# Mutations in a minibinder against a Eucalyptus Bet v I/Major latex protein domain-containing protein

The target was a Bet v I/Major latex protein domain-containing protein from Eucalyptus.

Target sequence: MSGQVSYETEVKAGAAKVWGLYGTTKMALLAKEALPDTIIGLDILEGQGAVGTIIKITLAGGFSYKEKFTKVDHENRVKETEAIEGGFLNMGLSLYRLRLEVIGKDEESCMIKSTIEYEITNGASFDVSLVSVKLFADIAEVVKKQLTISASAN

Starting binder sequence: NEDAYLSPAANRQFREFVAYEASQFYLASGSKSPEFKRLMEKLERIKDRPLTMRDIKALLAELRRLA

The predicted pose of the binder on its target:
């Protein structure tokens, strides 16, 4: 069984500015800094933001997993990551892939779209409602706040 | 079989996930809600055995009622 969930929101900042966070490791570092009660650990184990980058994320309560950057398309502003160890992979999923897209609207606005694609291990029991975009919605709000406050400070 | 005990690895990961979900509710509403207290009591009652998928579904259903 496979499926996906997605979330999108508008940001009052240009796509290139937003992509500077999402297309690198800066989004993850900002998220940890801004949501310290949600993201309690972030370790860049390999790479510097290109394809092949591996990060370990630890959430409140100790829930942790490693993800690998599998696509970083700067032209189209699309990044994909896949869980490679721990997390939902130990809970009955055979695939957990995040796709982050920054879609330009106007010179000073864009859309952030977060999509989680998943596959359930054949024969496994898994409650698909566990797959939630909430963390990425919260991160998008952090990005909005960072970029509108920073614009004000310039 | 929803009543089979989870493997040790799955049990650890699911307990950590429930703890994560509960922490997010606590940040939003605090520990005073009767529903949160009931959840913590339930977790205490089953702390010394592995979880089943039935346990997980029940715990998550309770967390979602708090939201």
């Amino acid at each position: 069984m496979s499926g996906q969930v997605s979330y999108e929101t508008e940001v009052k900042a240009g796509a290139a500015k937003v992509w500077g966070l999402y297309g690198t490791t800066k989004m993850a570092l900002l998220a940890k800094e801004a949501l310290p009660d949600t993201i309690i650990g972030l370790d860049i184990l390999e790479g510097q933001g290109a394809v092949g980058t591996i990060i370990k994320i630890t959430l409140a309560g100790g829930f942790s997993y490693k993800e690998k950057f599998t696509k970083v398309d700067h032209e189209n502003r699309v990044k994909e990551t896949e869980a490679i160890e721990g997390g939902f992979l130990n809970m009955g999923l055979s695939l957990y892939r995040l796709r982050l897209e920054v879609i330009g609207k106007d010179e000073e606005s864009c859309m952030i779209k977060s999509t989680i694609e998943y596959e359930i291990t054949n024969g496994a029991s898994f409650d698909v409602s566990l797959v939630s975009v909430k963390l990425f919605a919260d991160i998008a709000e952090v990005v909005k706040k960072q970029l509108t406050i920073s614009a004000s400070a310039n | 079989n929803e009543d089979a005990y989870l493997s040790p690895a799955a049990n650890r990961q699911f307990r950590e996930f429930v703890a994560y979900e509960a922490s997010q509710f606590y940040l939003a509403s605090g520990s005073k809600s009767p529903e949160f207290k009931r959840l913590m009591e339930k977790l205490e009652r089953i702390k010394d055995r592995p979880l089943t998928m039935r346990d997980i579904k029940a715990l998550l259903a309770e967390l979602r009622r708090l939201a």

All structures and binding outcomes described here came from computational prediction, and none was measured.

## S31R

The first mutation, S31R in a binder loop, was predicted to be advantageous. Neither serine nor arginine made a lasting contact with the target in this comparison, so the contacts did not explain the gain from the longer, positively charged side chain. The mutant became the working design.

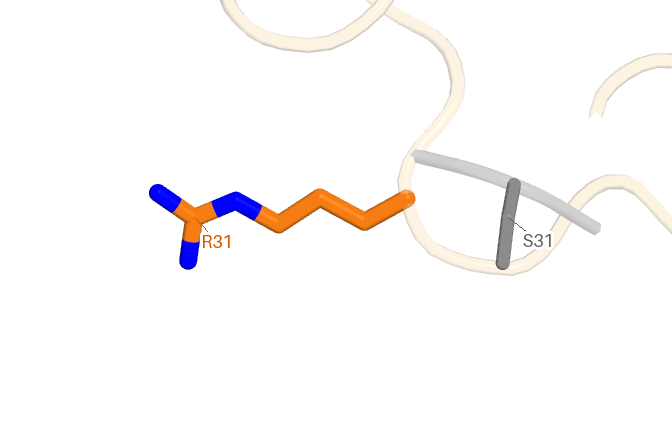
The S31R site, with the old side chain in gray and the new in orange; target residues, blue in close-ups, were too distant to be drawn. Only one of the repeated predictions is pictured each time, with dashes for its possible hydrogen bonds; the text follows the consensus of the predictions, so the two can differ.

## E16S

E16S, in helix 1 of the binder, came out ahead in the prediction and was carried forward. Serine lay against target G62 and F63, as glutamate had. Elsewhere, binder Q13 gained contact with target G86 and G87, while binder R64 lost a hydrogen bond to target S129. A small, uncharged side chain may have let the helix settle more comfortably against the target's strand.

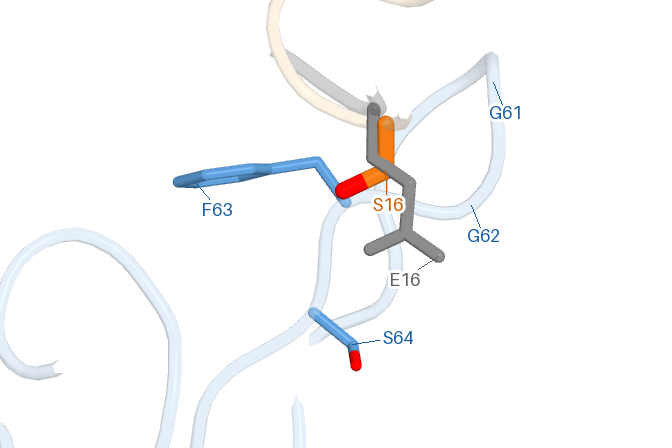
E16S beside target residues G61, G62, F63 and S64.

## F14H

F14H was predicted to be tolerated, with no clear change from the working design. Histidine preserved the contact that phenylalanine made from helix 1 to target M91, and binder R64 regained its hydrogen bond to target S129. One flat aromatic ring could apparently stand in for another beside the methionine. The working design kept F14.

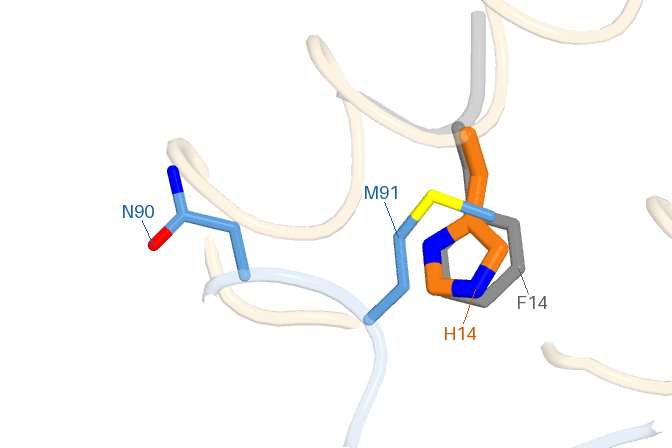
F14H with target residues N90 and M91.

## F14R

The calculation disfavored F14R, and it was not adopted. Whereas phenylalanine had rested on target M91, arginine found no stable partner, and the binder took up a different pose. A flexible, charged side chain was probably a poor replacement for a ring against this nonpolar residue.

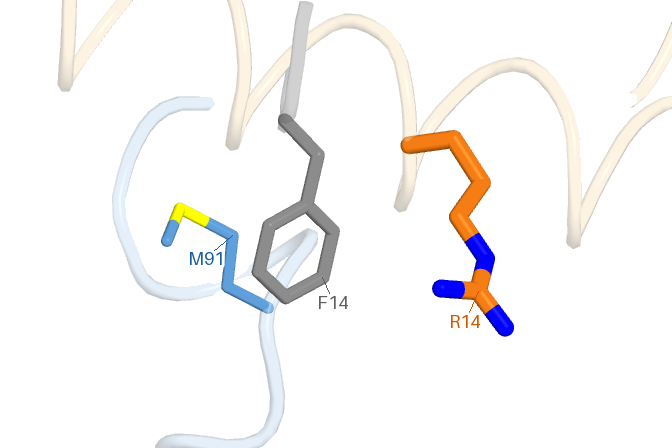
F14R with target residue M91.

## A10S

A10S came out level with the working design in the prediction. Alanine in helix 1 had only grazed target N90, whereas serine formed a hydrogen bond to its backbone. The new bond brought no evident advantage, perhaps because it merely replaced bonds that both groups could make with water. Alanine was retained.

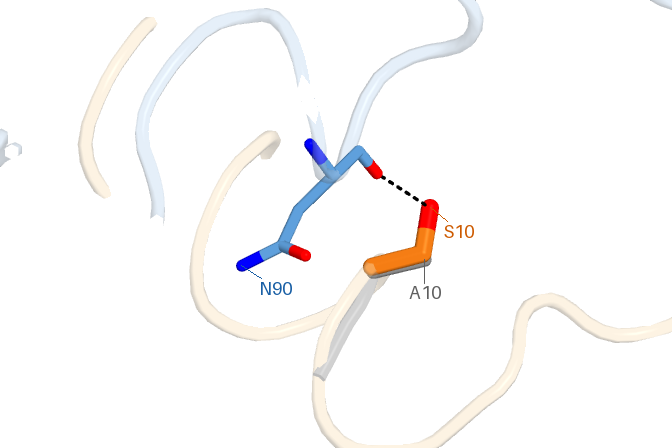
A10S beside target residue N90.

## A9Y

A9Y, at the neighboring position in helix 1, was expected to hurt. Despite its size, tyrosine made no more than the glancing contact with target N90 that alanine had made, and binder Q13 lost its packing against target G87. The ring may have disturbed the fit along this target loop without burying useful surface. The mutant was set aside.

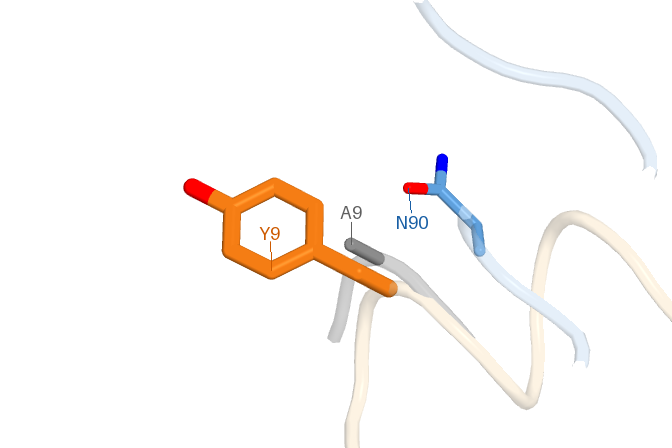
A9Y beside target residue N90.

## A10L

A10L fell far behind in the prediction and was dropped. Alanine's light touch on target N90 gave way to a leucine with no persistent contact. Binder Q13 also lost contact with target G86 and G87, including a hydrogen bond to the G87 backbone that it made in the working design. Since serine had been tolerated, position 10 seemed to have room only for a small residue.

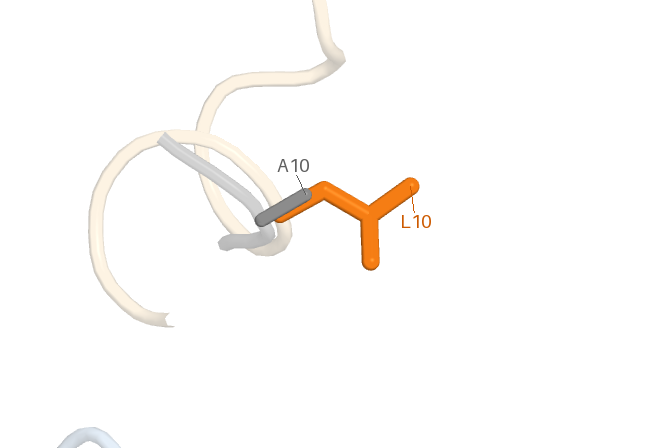
A10L, with the old binder laid onto the new pose and no target residue near enough to be drawn.

## Y20Q

Y20Q was predicted to be severely damaging. The helix 1 tyrosine had lain against target L59 and A60, but with glutamine the binder could not be placed with confidence, leaving its contacts unknown. The broad ring presumably covered this nonpolar patch in a way that a polar amide could not. Y20 stayed.

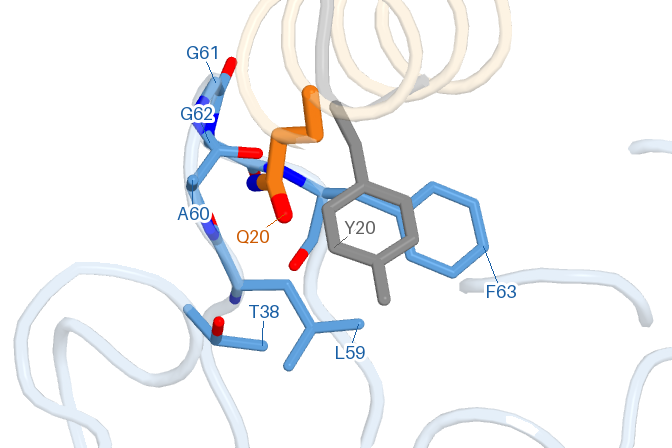
Y20Q laid onto the earlier design's pose, with target residues including T38, L59 and A60.

## F14V

The calculation strongly disfavored F14V, which was discarded. Valine still touched target M91, but binder Q13 lost both its packing against target G87 and its hydrogen bond to that residue's backbone. Valine is shorter than phenylalanine and less suited to a helix, and either property could have altered the fit nearby.

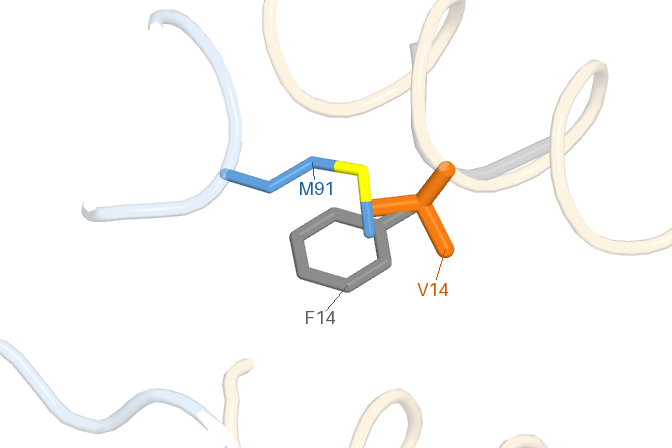
F14V with target residue M91.

## S16W

S16W was expected to hurt greatly. Serine had sat against target G62 and F63, whereas the tryptophan mutant yielded no reliable pose. Glycine allows a close approach to a strand's backbone, and such an approach probably left too little space for an indole ring. The working design kept its serine.

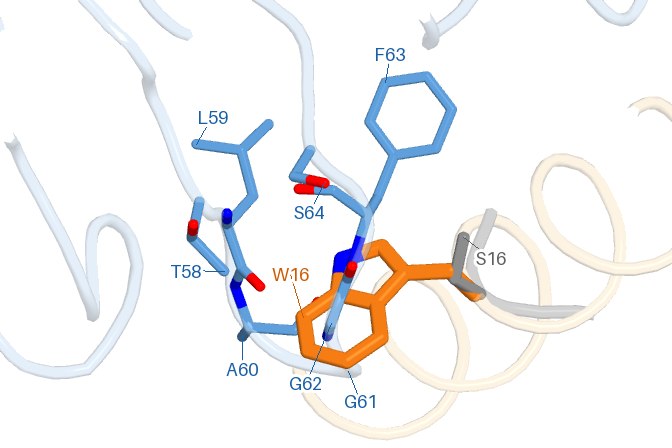
S16W laid onto the earlier design's pose, with target residues T58 through S64.

## S16Y

S16Y came out behind in the prediction and was not kept. The binder adopted a different pose, in which tyrosine left target G62, stayed with F63, reached G86, G87, N90 and M91, and hydrogen-bonded to N90. This wider reach did not make a better design. Together with the glutamate and tryptophan results, it suggested that position 16 was best kept small.

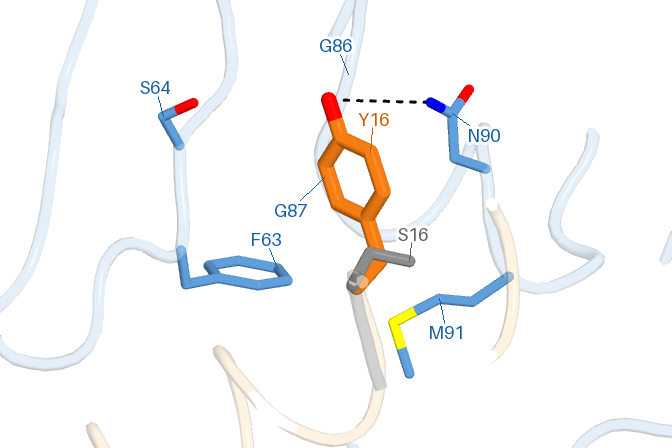
S16Y, with the old binder laid onto the new pose, among target residues F63, S64, G86, G87, N90 and M91.

## Y20I

Y20I was heavily disfavored by the calculation, so tyrosine remained. In place of the arrangement that held the ring against target L59 and A60, no dependable placement of the binder emerged. With both isoleucine and glutamine faring badly, the likely requirement was the size and shape of the ring, which nonpolar character alone could not supply.

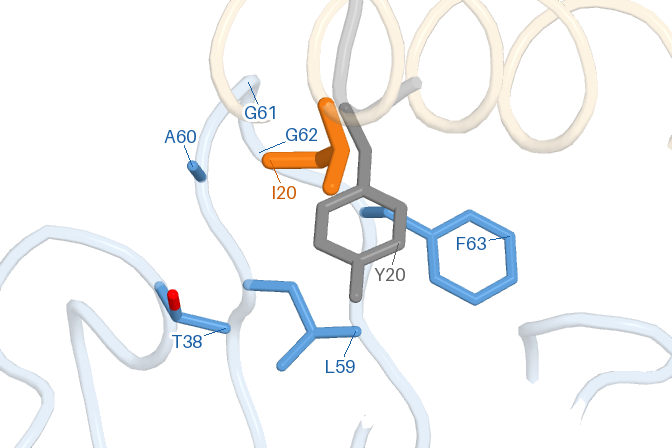
Y20I laid onto the earlier design's pose, with target residues including T38, L59 and A60.

## F14I

F14I was predicted to be damaging and was passed over. Isoleucine met target M91 as phenylalanine had, and nothing changed elsewhere, so the contacts alone did not account for the result. Methionine often interacts well with aromatic rings, a pairing that a branched aliphatic group may have been unable to reproduce.

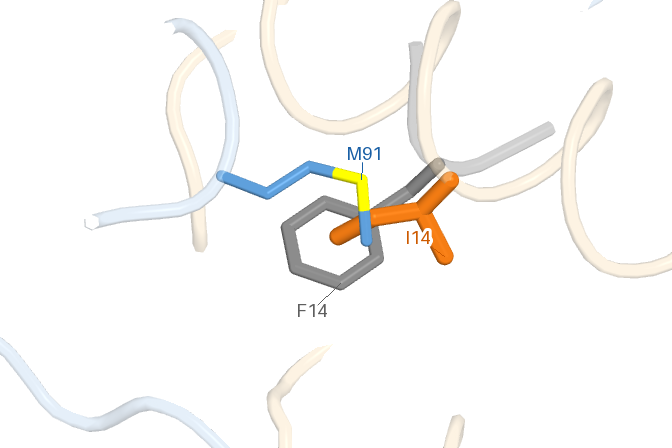
F14I with target residue M91.

## F14L

In the prediction, F14L finished far behind the working design, which again kept F14. Leucine maintained contact with target M91, and binder R64 gained a hydrogen bond to target S129. Binder Q13, however, lost its packing against target G87 and M91 and its hydrogen bond to the G87 backbone. Because leucine suits helices well, the missing ring offered a better explanation for the position 14 series than helix stability did.

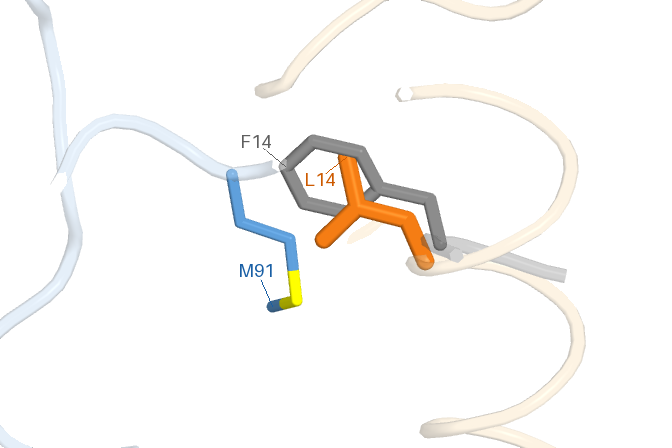
F14L with target residue M91.

## Q24D

Q24D was expected to hurt, and it was not carried forward. Glutamine in helix 1 had both touched and hydrogen-bonded to target T38. Aspartate instead lay against target K134 and formed a salt bridge with it. The ion pair apparently did not compensate for losing the longer, neutral amide's hold on the target loop.

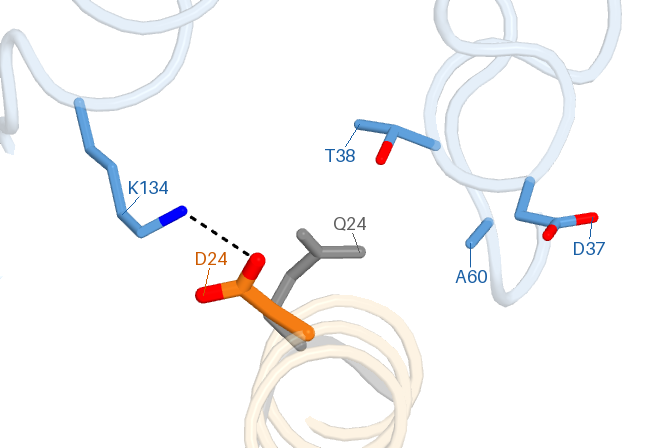
Q24D among target residues D37, T38, A60 and K134.

## A19N

The calculation neither favored nor disfavored A19N. Asparagine sat against target G61 just as alanine had, which suggested that this helix 1 position could accommodate a somewhat larger, polar group. With no clear gain, alanine stayed in the working design.

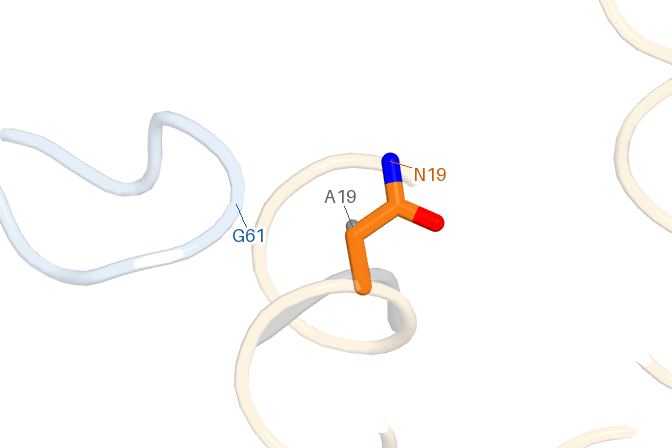
A19N beside target residue G61.

## Q13A

Q13A was predicted to be highly advantageous and entered the working design. Glutamine in helix 1 had contacted target G86, G87, N90 and M91 and hydrogen-bonded to the G87 backbone, whereas alanine touched only M91. The gains appeared farther along the binder: Y20 reached target T38, Q24 hydrogen-bonded to the backbone of target D37, and the previously introduced R31 formed a salt bridge with that same aspartate.

Removing bulk may have let the helix seat better along its length. Although several disfavored mutants had lost Q13 contacts, those contacts were evidently dispensable, and their loss had perhaps been only a symptom of a disturbed fit.

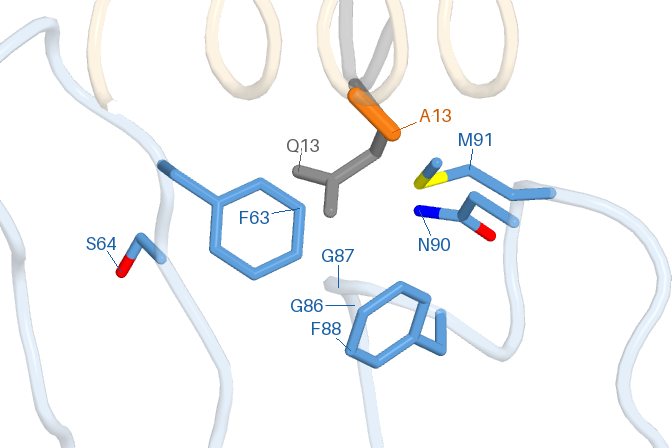
Q13A among target residues including G86, G87, N90 and M91.

## R15S

R15S was expected to make little difference. The helix 1 arginine had only brushed target G61, and serine made no sustained contact, consistent with a position at the margin of the interface. The working design retained R15.

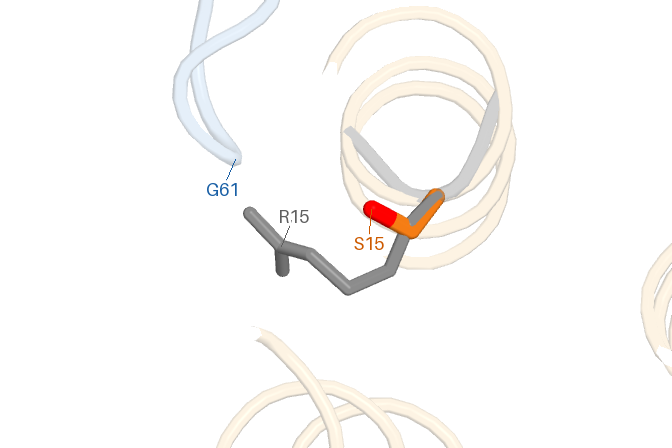
R15S with target residue G61.

## The final design

The best design overall combined S31R, E16S and Q13A. It came out far ahead of the starting binder in the prediction, and its interface was modelled with confidence.

Final binder sequence: NEDAYLSPAANRAFRSFVAYEASQFYLASGRKSPEFKRLMEKLERIKDRPLTMRDIKALLAELRRLA

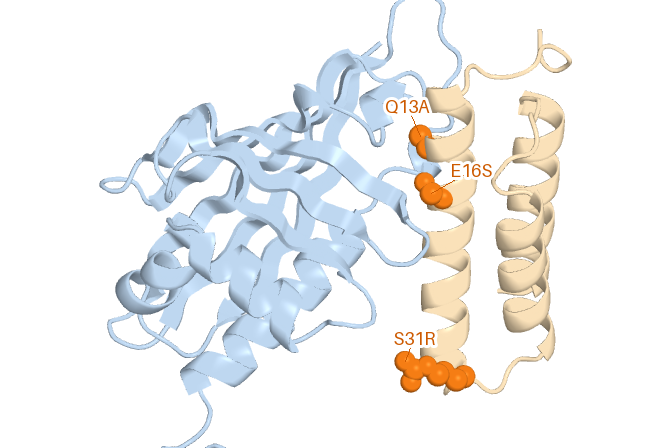
The whole final complex, with the target in pale blue, the binder in pale orange and the side chains that differ from the start as orange spheres.

## What the target wanted from a binder

The predictions favored an interface built on aromatic side chains along binder helix 1. Y20 covered target T38, L59 and A60, and neither glutamine nor isoleucine could replace it. Binder position 14 did best with a flat ring, phenylalanine or histidine, against target M91. Binder F17 lay among target F63, F88, M91 and L130, although it was never varied.

Beside these rings, the calculation preferred small binder residues: alanine at 13, serine at 16, and alanine or serine at 10. Farther along, it favored glutamine at 24 and arginine at 31, which in the final design made polar contacts with the target's D37–T38 loop. Other contacts went untested by mutation: binder L27 met target D37, and from helix 3, binder L60 met target L130 while binder R64 engaged target D127 and S129. Binder positions 15 and 19 tolerated the substitutions tried.

The predictions argued against bulky residues at binder positions 9, 10 and 16, aliphatic residues or arginine at 14, loss of the ring at 20, and aspartate at 24. An added hydrogen bond or salt bridge was no guarantee of improvement. The favored designs kept their rings against the target's nonpolar patches and surrounded them with short side chains that seemed to let the helix fit closely.